Point mutations in a minibinder against a bacterial DUF2442 protein

The target is a bacterial DUF2442 domain-containing protein, and the sequence used here may be one domain of it. Its binding site combines loop segments with neighboring helices.

Target sequence: MNPRVTDVQPNNDYSLNLRFANGEIRVFDVLPYLEKGLFQQLKDRGVFNSVRPFLGSIQWSNGLDLCPDTLYLDSVPLTSVASGKPQTGLGEAA

Starting binder, 91 residues: PERDLDYERDGNVVTIRMGDDTEIVVTLKNRTIVYRSNLPVEEIQAIVILAFREVYRAFGITDLHFMFDGDNLIMDHDGEPETLRLIRLEQ

Computed backbone of the complex, before any changes:
């Protein structure tokens, strides 16, 4: 069974840093979703940055969530990726 | 939620029970969630989300997304959203 989200931090590039209950920290790219009907509201930075943990996944202030399996299966580990985007204590696992 | 949920699917109908005082019947063909409960609507929506994630995962579906829409619940699979209307039964 895929792990559940316990913490989330939005990034300026429309990605999310996610901490999972198993201790993994992964990056999920929301950008491909912004062209889809329900998710278009996430283009508003105030809405995108409102994200919080919810029911083992995440939810934004407009009531939208994502499947926790999607978050885990389609994310990539936050490791020594050279992008330099992890600016939080959540990314310290490197 | 902390309590175990009893749910079953019979074709287009998913019935969810929690304790003696909460019963939720989702009719997919009619796109309705008819429920009897003292719980606030937000908790009913959460119970439906959790139950449907489990029901759909049994069929290998891992991309079921939801959106609260007032007293409605929008369910989105593969970019095809549909609105489920929540109808509280009296008592």
């Amino acid at each position: 069974m895929n792990p559940r989200v316990t913490d989330v931090q939005p990034n300026n590039d429309y990605s999310l840093n996610l901490r999972f209950a198993n201790g993994e920290i992964r990056v999920f790219d929301v950008l491909p979703y912004l062209e889809k009907g329900l998710f278009q509201q996430l283009k508003d930075r105030g809405v995108f940055n409102s994200v919080r943990p919810f029911l083992g996944s995440i939810q934004w202030s407009n009531g939208l969530d994502l499947c926790p399996d999607t978050l885990y299966l389609d994310s990539v580990p936050l490791t020594s990726v050279a992008s330099g985007k992890p600016q939080t204590g959540l990314g310290e696992a490197a | 939620p902390e309590r175990d949920l009893d749910y079953e699917r019979d074709g287009n109908v998913v019935t969810i029970r929690m304790g003696d005082d909460t019963e939720i019947v989702v009719t997919l063909k009619n796109r309705t969630i008819v429920y009897r409960s003292n719980l606030p609507v937000e908790e009913i929506q959460a119970i439906v989300i959790l139950a449907f994630r489990e029901v759909y995962r049994a069929f290998g579906i891992t991309d079921l997304h939801f959106m609260f829409d007032g007293d409605n619940l929008i369910m989105d699979h593969d970019g095809e959203p549909e609105t489920l209307r929540l109808i509280r039964l009296e008592q």

All structures and binding outcomes are computed predictions, not measurements. In the starting model, strand 5 of the binder forms backbone hydrogen bonds with target G63 and D65, while helix 1 lies against target L55, P68 and D69. Each mutant is built on, and compared with, the best design so far, called the current lead. Residues belong to the binder unless marked as the target's.

The predicted effect of D76M is that binding gets stronger. In strand 6, D76 rests against target L38, whereas M76 reaches both target L38 and L64. Nearby, M67 gains a contact with target L38 and P81 loses its own. A flexible nonpolar side chain probably suits these leucines better than a carboxylate, which is costly to shield from water. This mutant becomes the current lead.

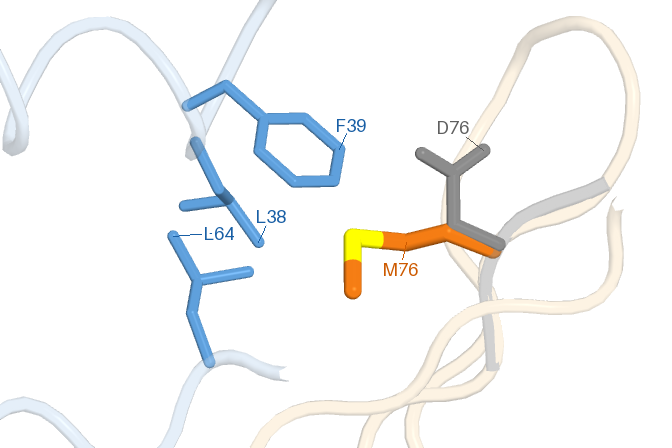
D76M beside target L38, F39 and L64, with the old side chain in gray, the new one in orange and target residues in blue. In every panel, a dashed line is a polar contact in that particular model; the discussion ignores those that don't recur across predictions.

With R53Y, the predicted affinity of the binder for the target falls sharply. From helix 1, R53 forms a salt bridge with target D65, hydrogen-bonds to the backbone of target L66 and lies against target P68. The mutant cannot be placed reliably on the target, so its contacts are unknown. Tyrosine has no positive charge, making loss of the salt bridge a plausible cause. The lead is unchanged.

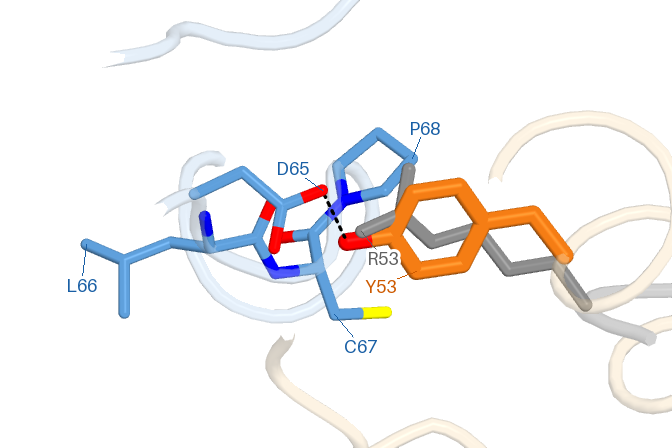
R53Y with target D65, L66, C67 and P68.

The next change is T62K, and the computed outcome for binding is a large decline. The loop residue T62 touches target D69 and L73 and uses its backbone to hydrogen-bond with target T70. K62 keeps no stable target contact. New hydrogen bonds, from R53 to the backbone of target L55 and from D63 to target T70, do not compensate. Compact threonine seems to let the loop settle where the longer lysine does not, and it is retained.

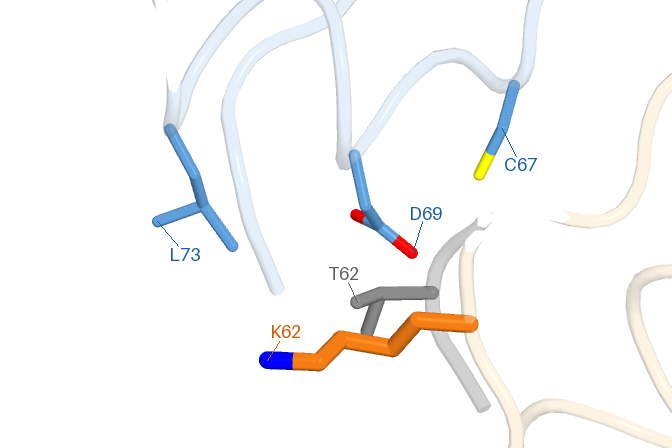
T62K with target C67, D69 and L73.

Taken together, L50Q, L64Y and F68R appear to disfavor binding in the model. Q50 only grazes target L55, against which L50 was packed, and position 64 remains marginally in touch with target C67. R68 keeps the backbone hydrogen bond to target G63 and leans on that residue, but trades phenylalanine's contact with target F54 for hydrogen bonds to target Q59 and the backbone of target S61. Elsewhere, E2 gains a salt bridge with target R4 and contact with target L55, and I49 meets target F54, while T62 loses its hold on target T70 and L73. The losses may outweigh the gains, but no single mutation can be blamed. None is kept.

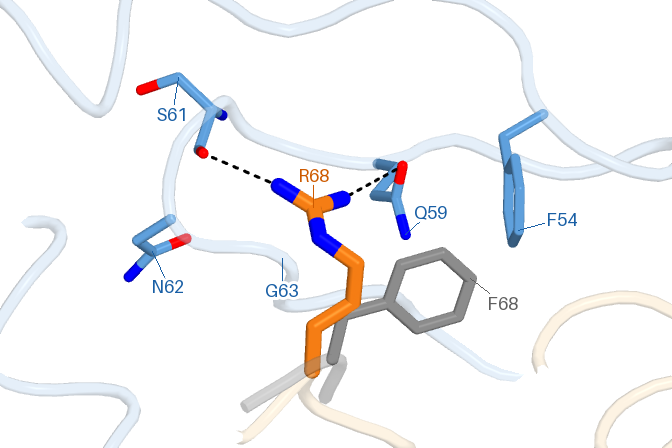
F68R with target F54, Q59, S61, N62 and G63.

When introduced into the current lead, R53Y, D71N and P81E are predicted to impair binding severely. No dependable bound arrangement emerges. The loop residues D71 and P81 have no persistent target contacts in the lead, and R53Y alone already causes a large decline, so it is probably sufficient to explain this one. The set is discarded.

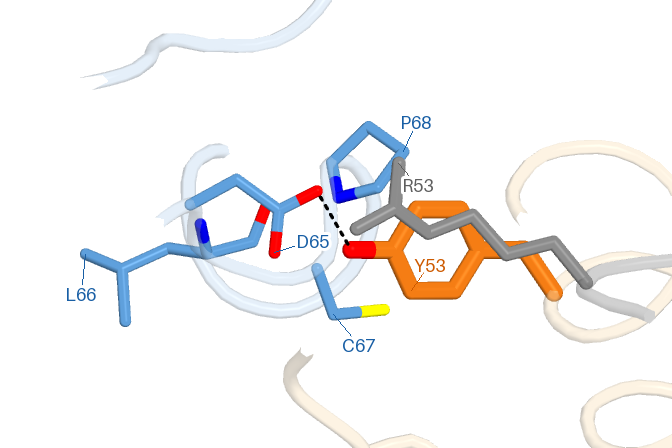
R53Y in the triple mutant, with target D65, L66, C67 and P68.

As a result of H65V, much of the modeled affinity toward the target is lost. In strand 5, H65 nestles among target F39, L66, C67 and T70 and hydrogen-bonds to the backbone of target C67. The valine mutant has no trustworthy docked structure. Its short, branched side chain cannot supply that hydrogen bond and presumably fills the space less well than the ring. Histidine stays.

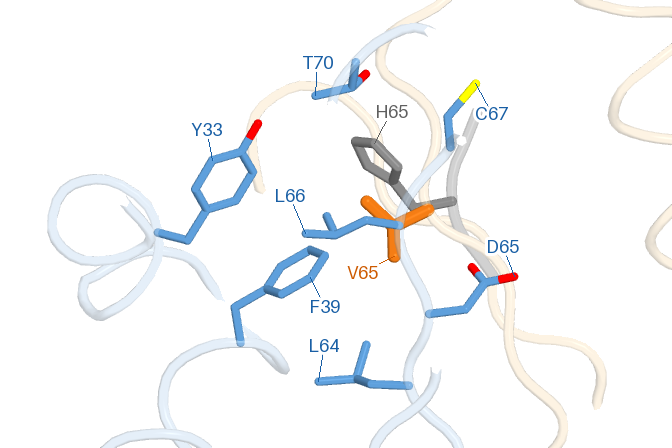
H65V laid onto the lead's pose, among target residues including F39, L66, C67 and T70.

The expected effect of I49P, R53K and F66W is that binding gets much weaker. In the lead, I49 contacts target L55, R53 pairs with target D65, and the F66 backbone hydrogen-bonds to that same aspartate. The mutant's placement is too uncertain to compare contacts. Proline may disrupt helix 1, lysine keeps arginine's charge but not its hydrogen-bonding geometry, and tryptophan adds bulk. These effects cannot be separated, and the lead stands.

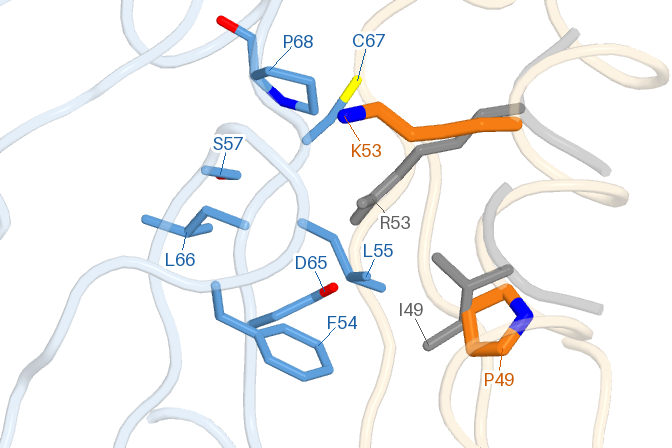
R53K and I49P laid onto the lead's pose, near target residues including F54, L55, D65 and P68.

With F66Y, the computed affinity falls. Both residues make the same backbone hydrogen bonds from strand 5 to target D65, so the contacts do not explain the result. The added hydroxyl may be poorly accommodated within the binder itself. F66 is retained.

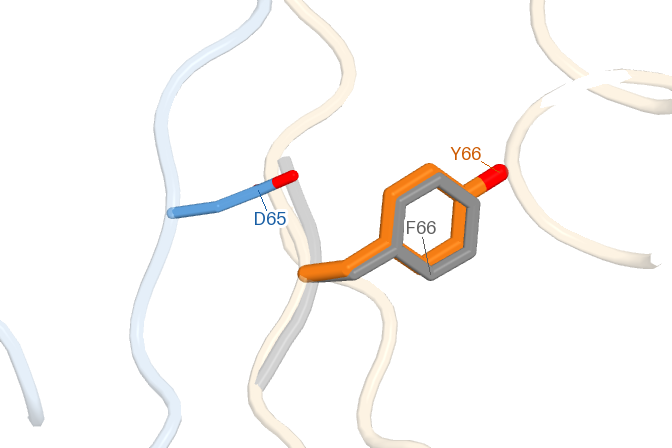
F66Y beside target D65.

The binder next receives L50Q, F68L and E90P, and the predicted outcome is an improvement. L68 preserves both the packing against target F54 and the backbone hydrogen bond to target G63. Q50 gives up contact with target L55, loop position 90 has no lasting target contact before or after, and R57 no longer touches target M1. No new contact accounts for the gain, and it cannot be assigned to one mutation. L50Q also occurs in an earlier mutant that ranks worse, which shows how little a combination says about each member. All three mutations are carried forward in the new lead.

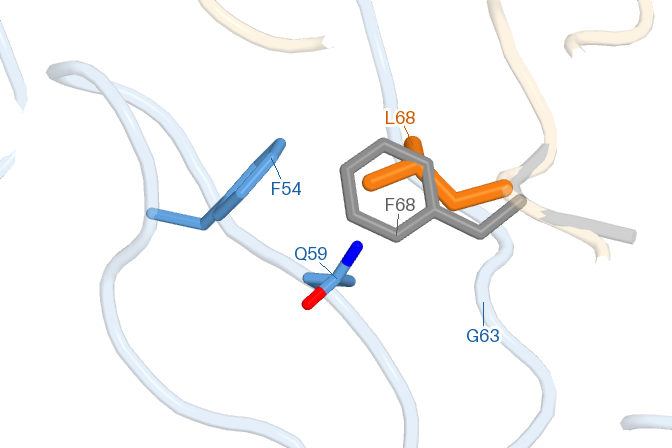
F68L with target F54, Q59 and G63.

Taken on its own, H65L appears to disfavor binding strongly in the model. Histidine's contacts with target F39, L66, C67 and T70 give way to a complex that cannot be modeled with confidence. Leucine is closer to histidine in size than valine is, which suggests that nonpolar bulk is not enough and that the flat ring, its hydrogen bond or both matter. The mutation is dropped.

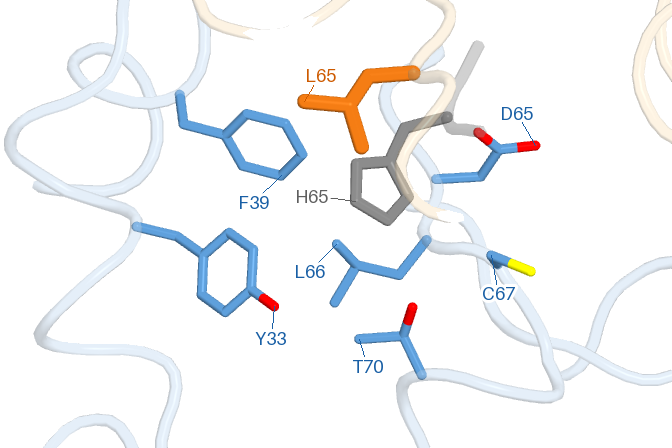
H65L among target residues including F39, L66, C67 and T70.

When introduced into the current lead, P1T has essentially no effect on predicted binding. The N-terminal proline makes no consistent target contact, and threonine merely brushes target L55, as fits a position at the margin of the interface. The lead keeps P1.

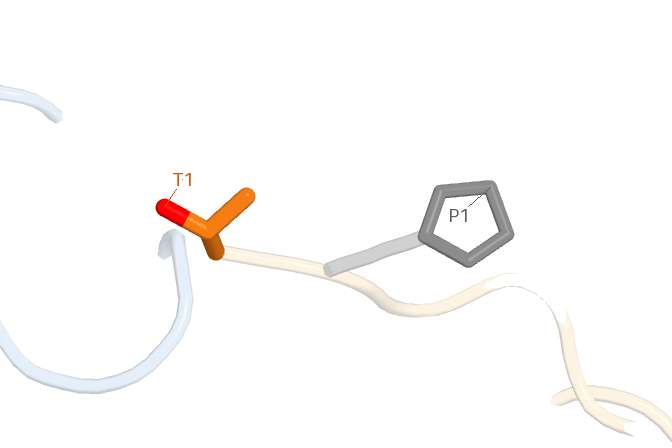
P1T, with the old binder laid onto the new pose and no target residue close enough to draw.

As a result of R53N, L64V and F66M, a large loss of affinity is expected. In the lead, R53 pairs with target D65 and lies along target C67 and P68, L64 skims target C67, and F66 bonds through its backbone to target D65. The mutant yields no reliable complex. Short, neutral asparagine cannot reproduce the salt bridge, a likely contributor, although the strand 5 mutations may also matter. The lead is unchanged.

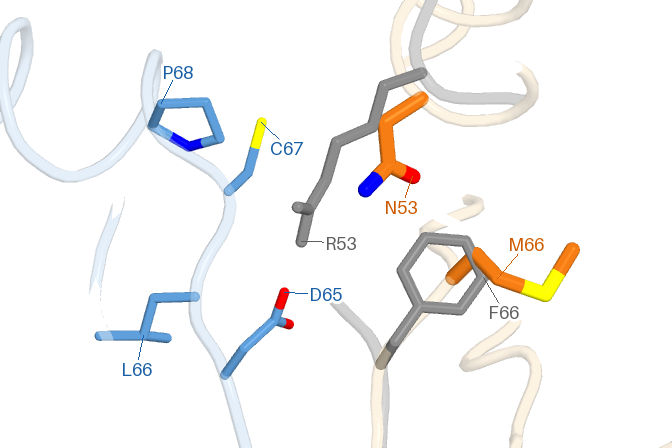
R53N and F66M laid onto the lead's pose, with target D65, L66, C67 and P68.

The combined effect of E2L, R57H and H65Q is that predicted binding gets much weaker. Position 2 goes from no stable contact to a faint one with target M1. H57 removes the close approach of R57 to the like-charged target R4, but reduces the salt bridge with target D69 to a hydrogen bond. Q65 still touches target F39 and L66, yet loses the packing against target C67 and T70 and the hydrogen bond to the target C67 backbone. Given the valine and leucine results, H65Q is a reasonable suspect, though it is not isolated here. None of these mutations is adopted.

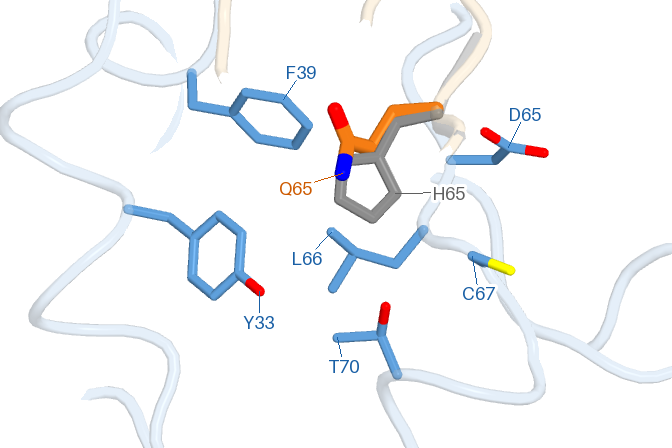
H65Q among target residues including F39, L66, C67 and T70.

With M67Q, the modeled affinity stays about where it was. In strand 5, M67 lies against target L38, N62, G63 and L64. Q67 retains contact with target G63 and L64 and hydrogen-bonds to the backbone of target N62, while P81 picks up the contact with target L38. The gains may roughly balance the lost packing. The lead keeps M67.

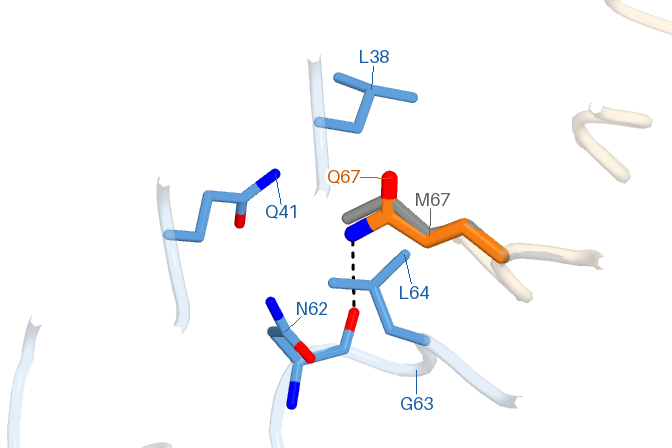
M67Q with target L38, Q41, N62, G63 and L64.

The next change is P1M, and the computed outcome for binding is no appreciable difference. Neither proline nor methionine engages the target steadily. R57 is no longer close to the like-charged target R4, but this brings no evident benefit, and the mutation is not carried forward.

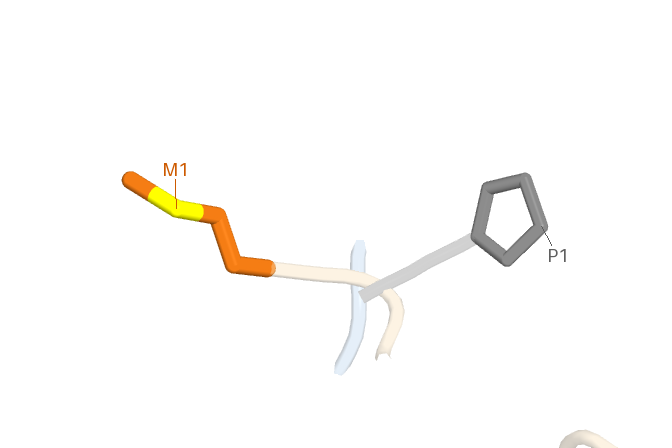
P1M, with the old binder laid onto the new pose and no target residue close enough to draw.

Taken on its own, F52L appears to favor binding in the model. Position 52 lies in helix 1 and has no sustained target contact with either side chain. Its neighbor R53, however, regains a hydrogen bond to the backbone of target L66, and L68 shifts its packing from target F54 to target G63. The effect is probably indirect, with the smaller side chain adjusting how the helix and strand sit on the target. This mutant becomes the current lead.

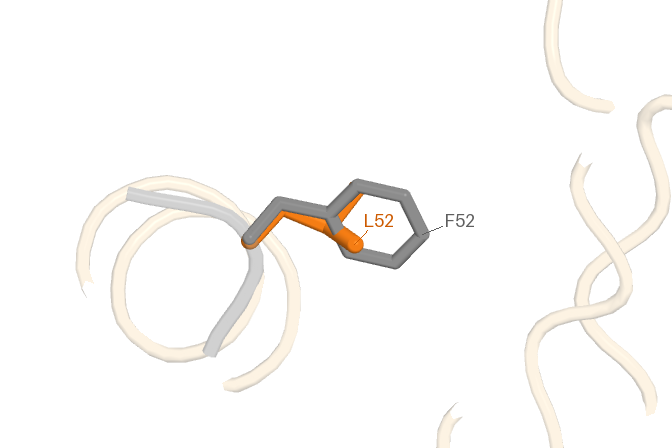
F52L, with no target residue close enough to draw.

When introduced into this lead, F66Y is predicted to impair binding. As in the earlier background, the backbone hydrogen bonds to target D65 are intact and the contacts offer no explanation. The repeated result suggests that a side chain can matter even where only the backbone meets the target. Phenylalanine stays.

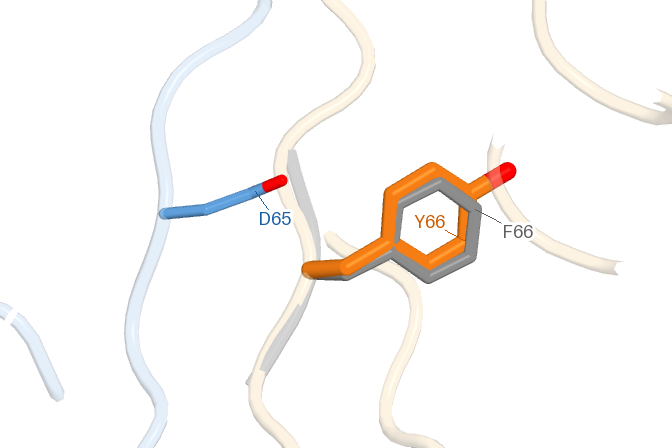
F66Y next to target D65.

As a result of R53Y, L68R and P81E, much of the predicted affinity is lost. Here the tyrosine can be placed: it preserves the hydrogen bond to the backbone of target L66 and the packing against target C67 and P68, but offers target D65 a hydrogen bond instead of a salt bridge. R68 keeps its backbone bond to target G63, loses its packing there and hydrogen-bonds to target Q59. E81 touches target L38 as P81 does, and I49 loses contact with target L55. The result again fits a need for arginine's ion pair at position 53, although the other mutations may contribute. The lead is unchanged.

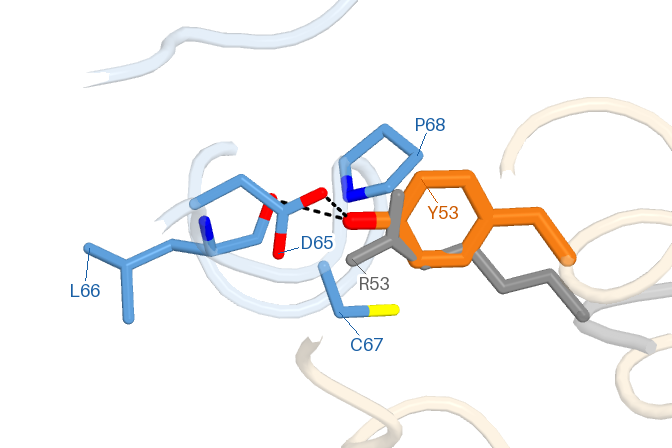
R53Y alongside target D65, L66, C67 and P68.

The best design overall carries L50Q, F52L, F68L, D76M and E90P. Its predicted binding is far better than that of the starting binder, and its interface is modeled with confidence.

Final sequence: PERDLDYERDGNVVTIRMGDDTEIVVTLKNRTIVYRSNLPVEEIQAIVIQALREVYRAFGITDLHFMLDGDNLIMMHDGEPETLRLIRLPQ

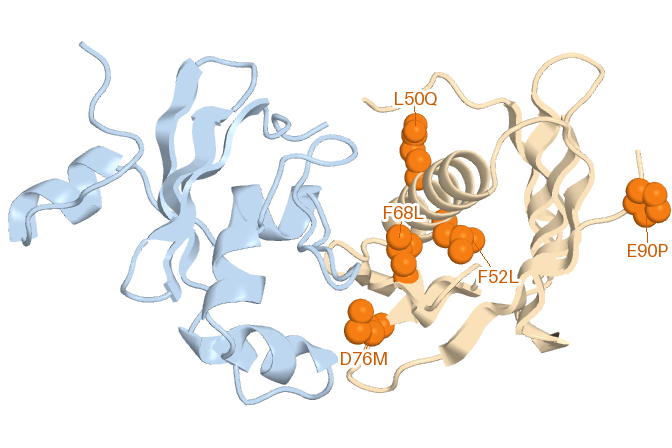
The whole final complex, with the target in pale blue, the binder in pale orange and side chains that differ from the start as orange spheres.

Against this target, the predictions favor a binder strand that pairs through the backbone of positions 66 and 68 with target D65 and G63, supported by specific side chains. Histidine at 65 fits among target F39, L66, C67 and T70 while supplying a hydrogen bond. Arginine at 53 pairs with target D65, and compact threonine at 62 sits where the loop backbone bonds to target T70. Methionine is preferred to aspartate at 76, facing the nonpolar target L38 and L64. Around these positions in the final model, I49 covers target F54 and L55, I74 and P81 adjoin target L38, and R57 and E2 form salt bridges with target D69 and R4, respectively. Leucine is favored over phenylalanine at 52, apparently indirectly, while Q50, L68 and P90 are supported only as a group. Position 67 accepts methionine or glutamine, and position 1 is indifferent to the residues tried.

The predictions argue against replacing R53 or H65, placing lysine at 62 or adding a hydroxyl to F66. Arginine at 68 and proline at 49 also warrant caution, although both occur only in combinations that are predicted to bind less well.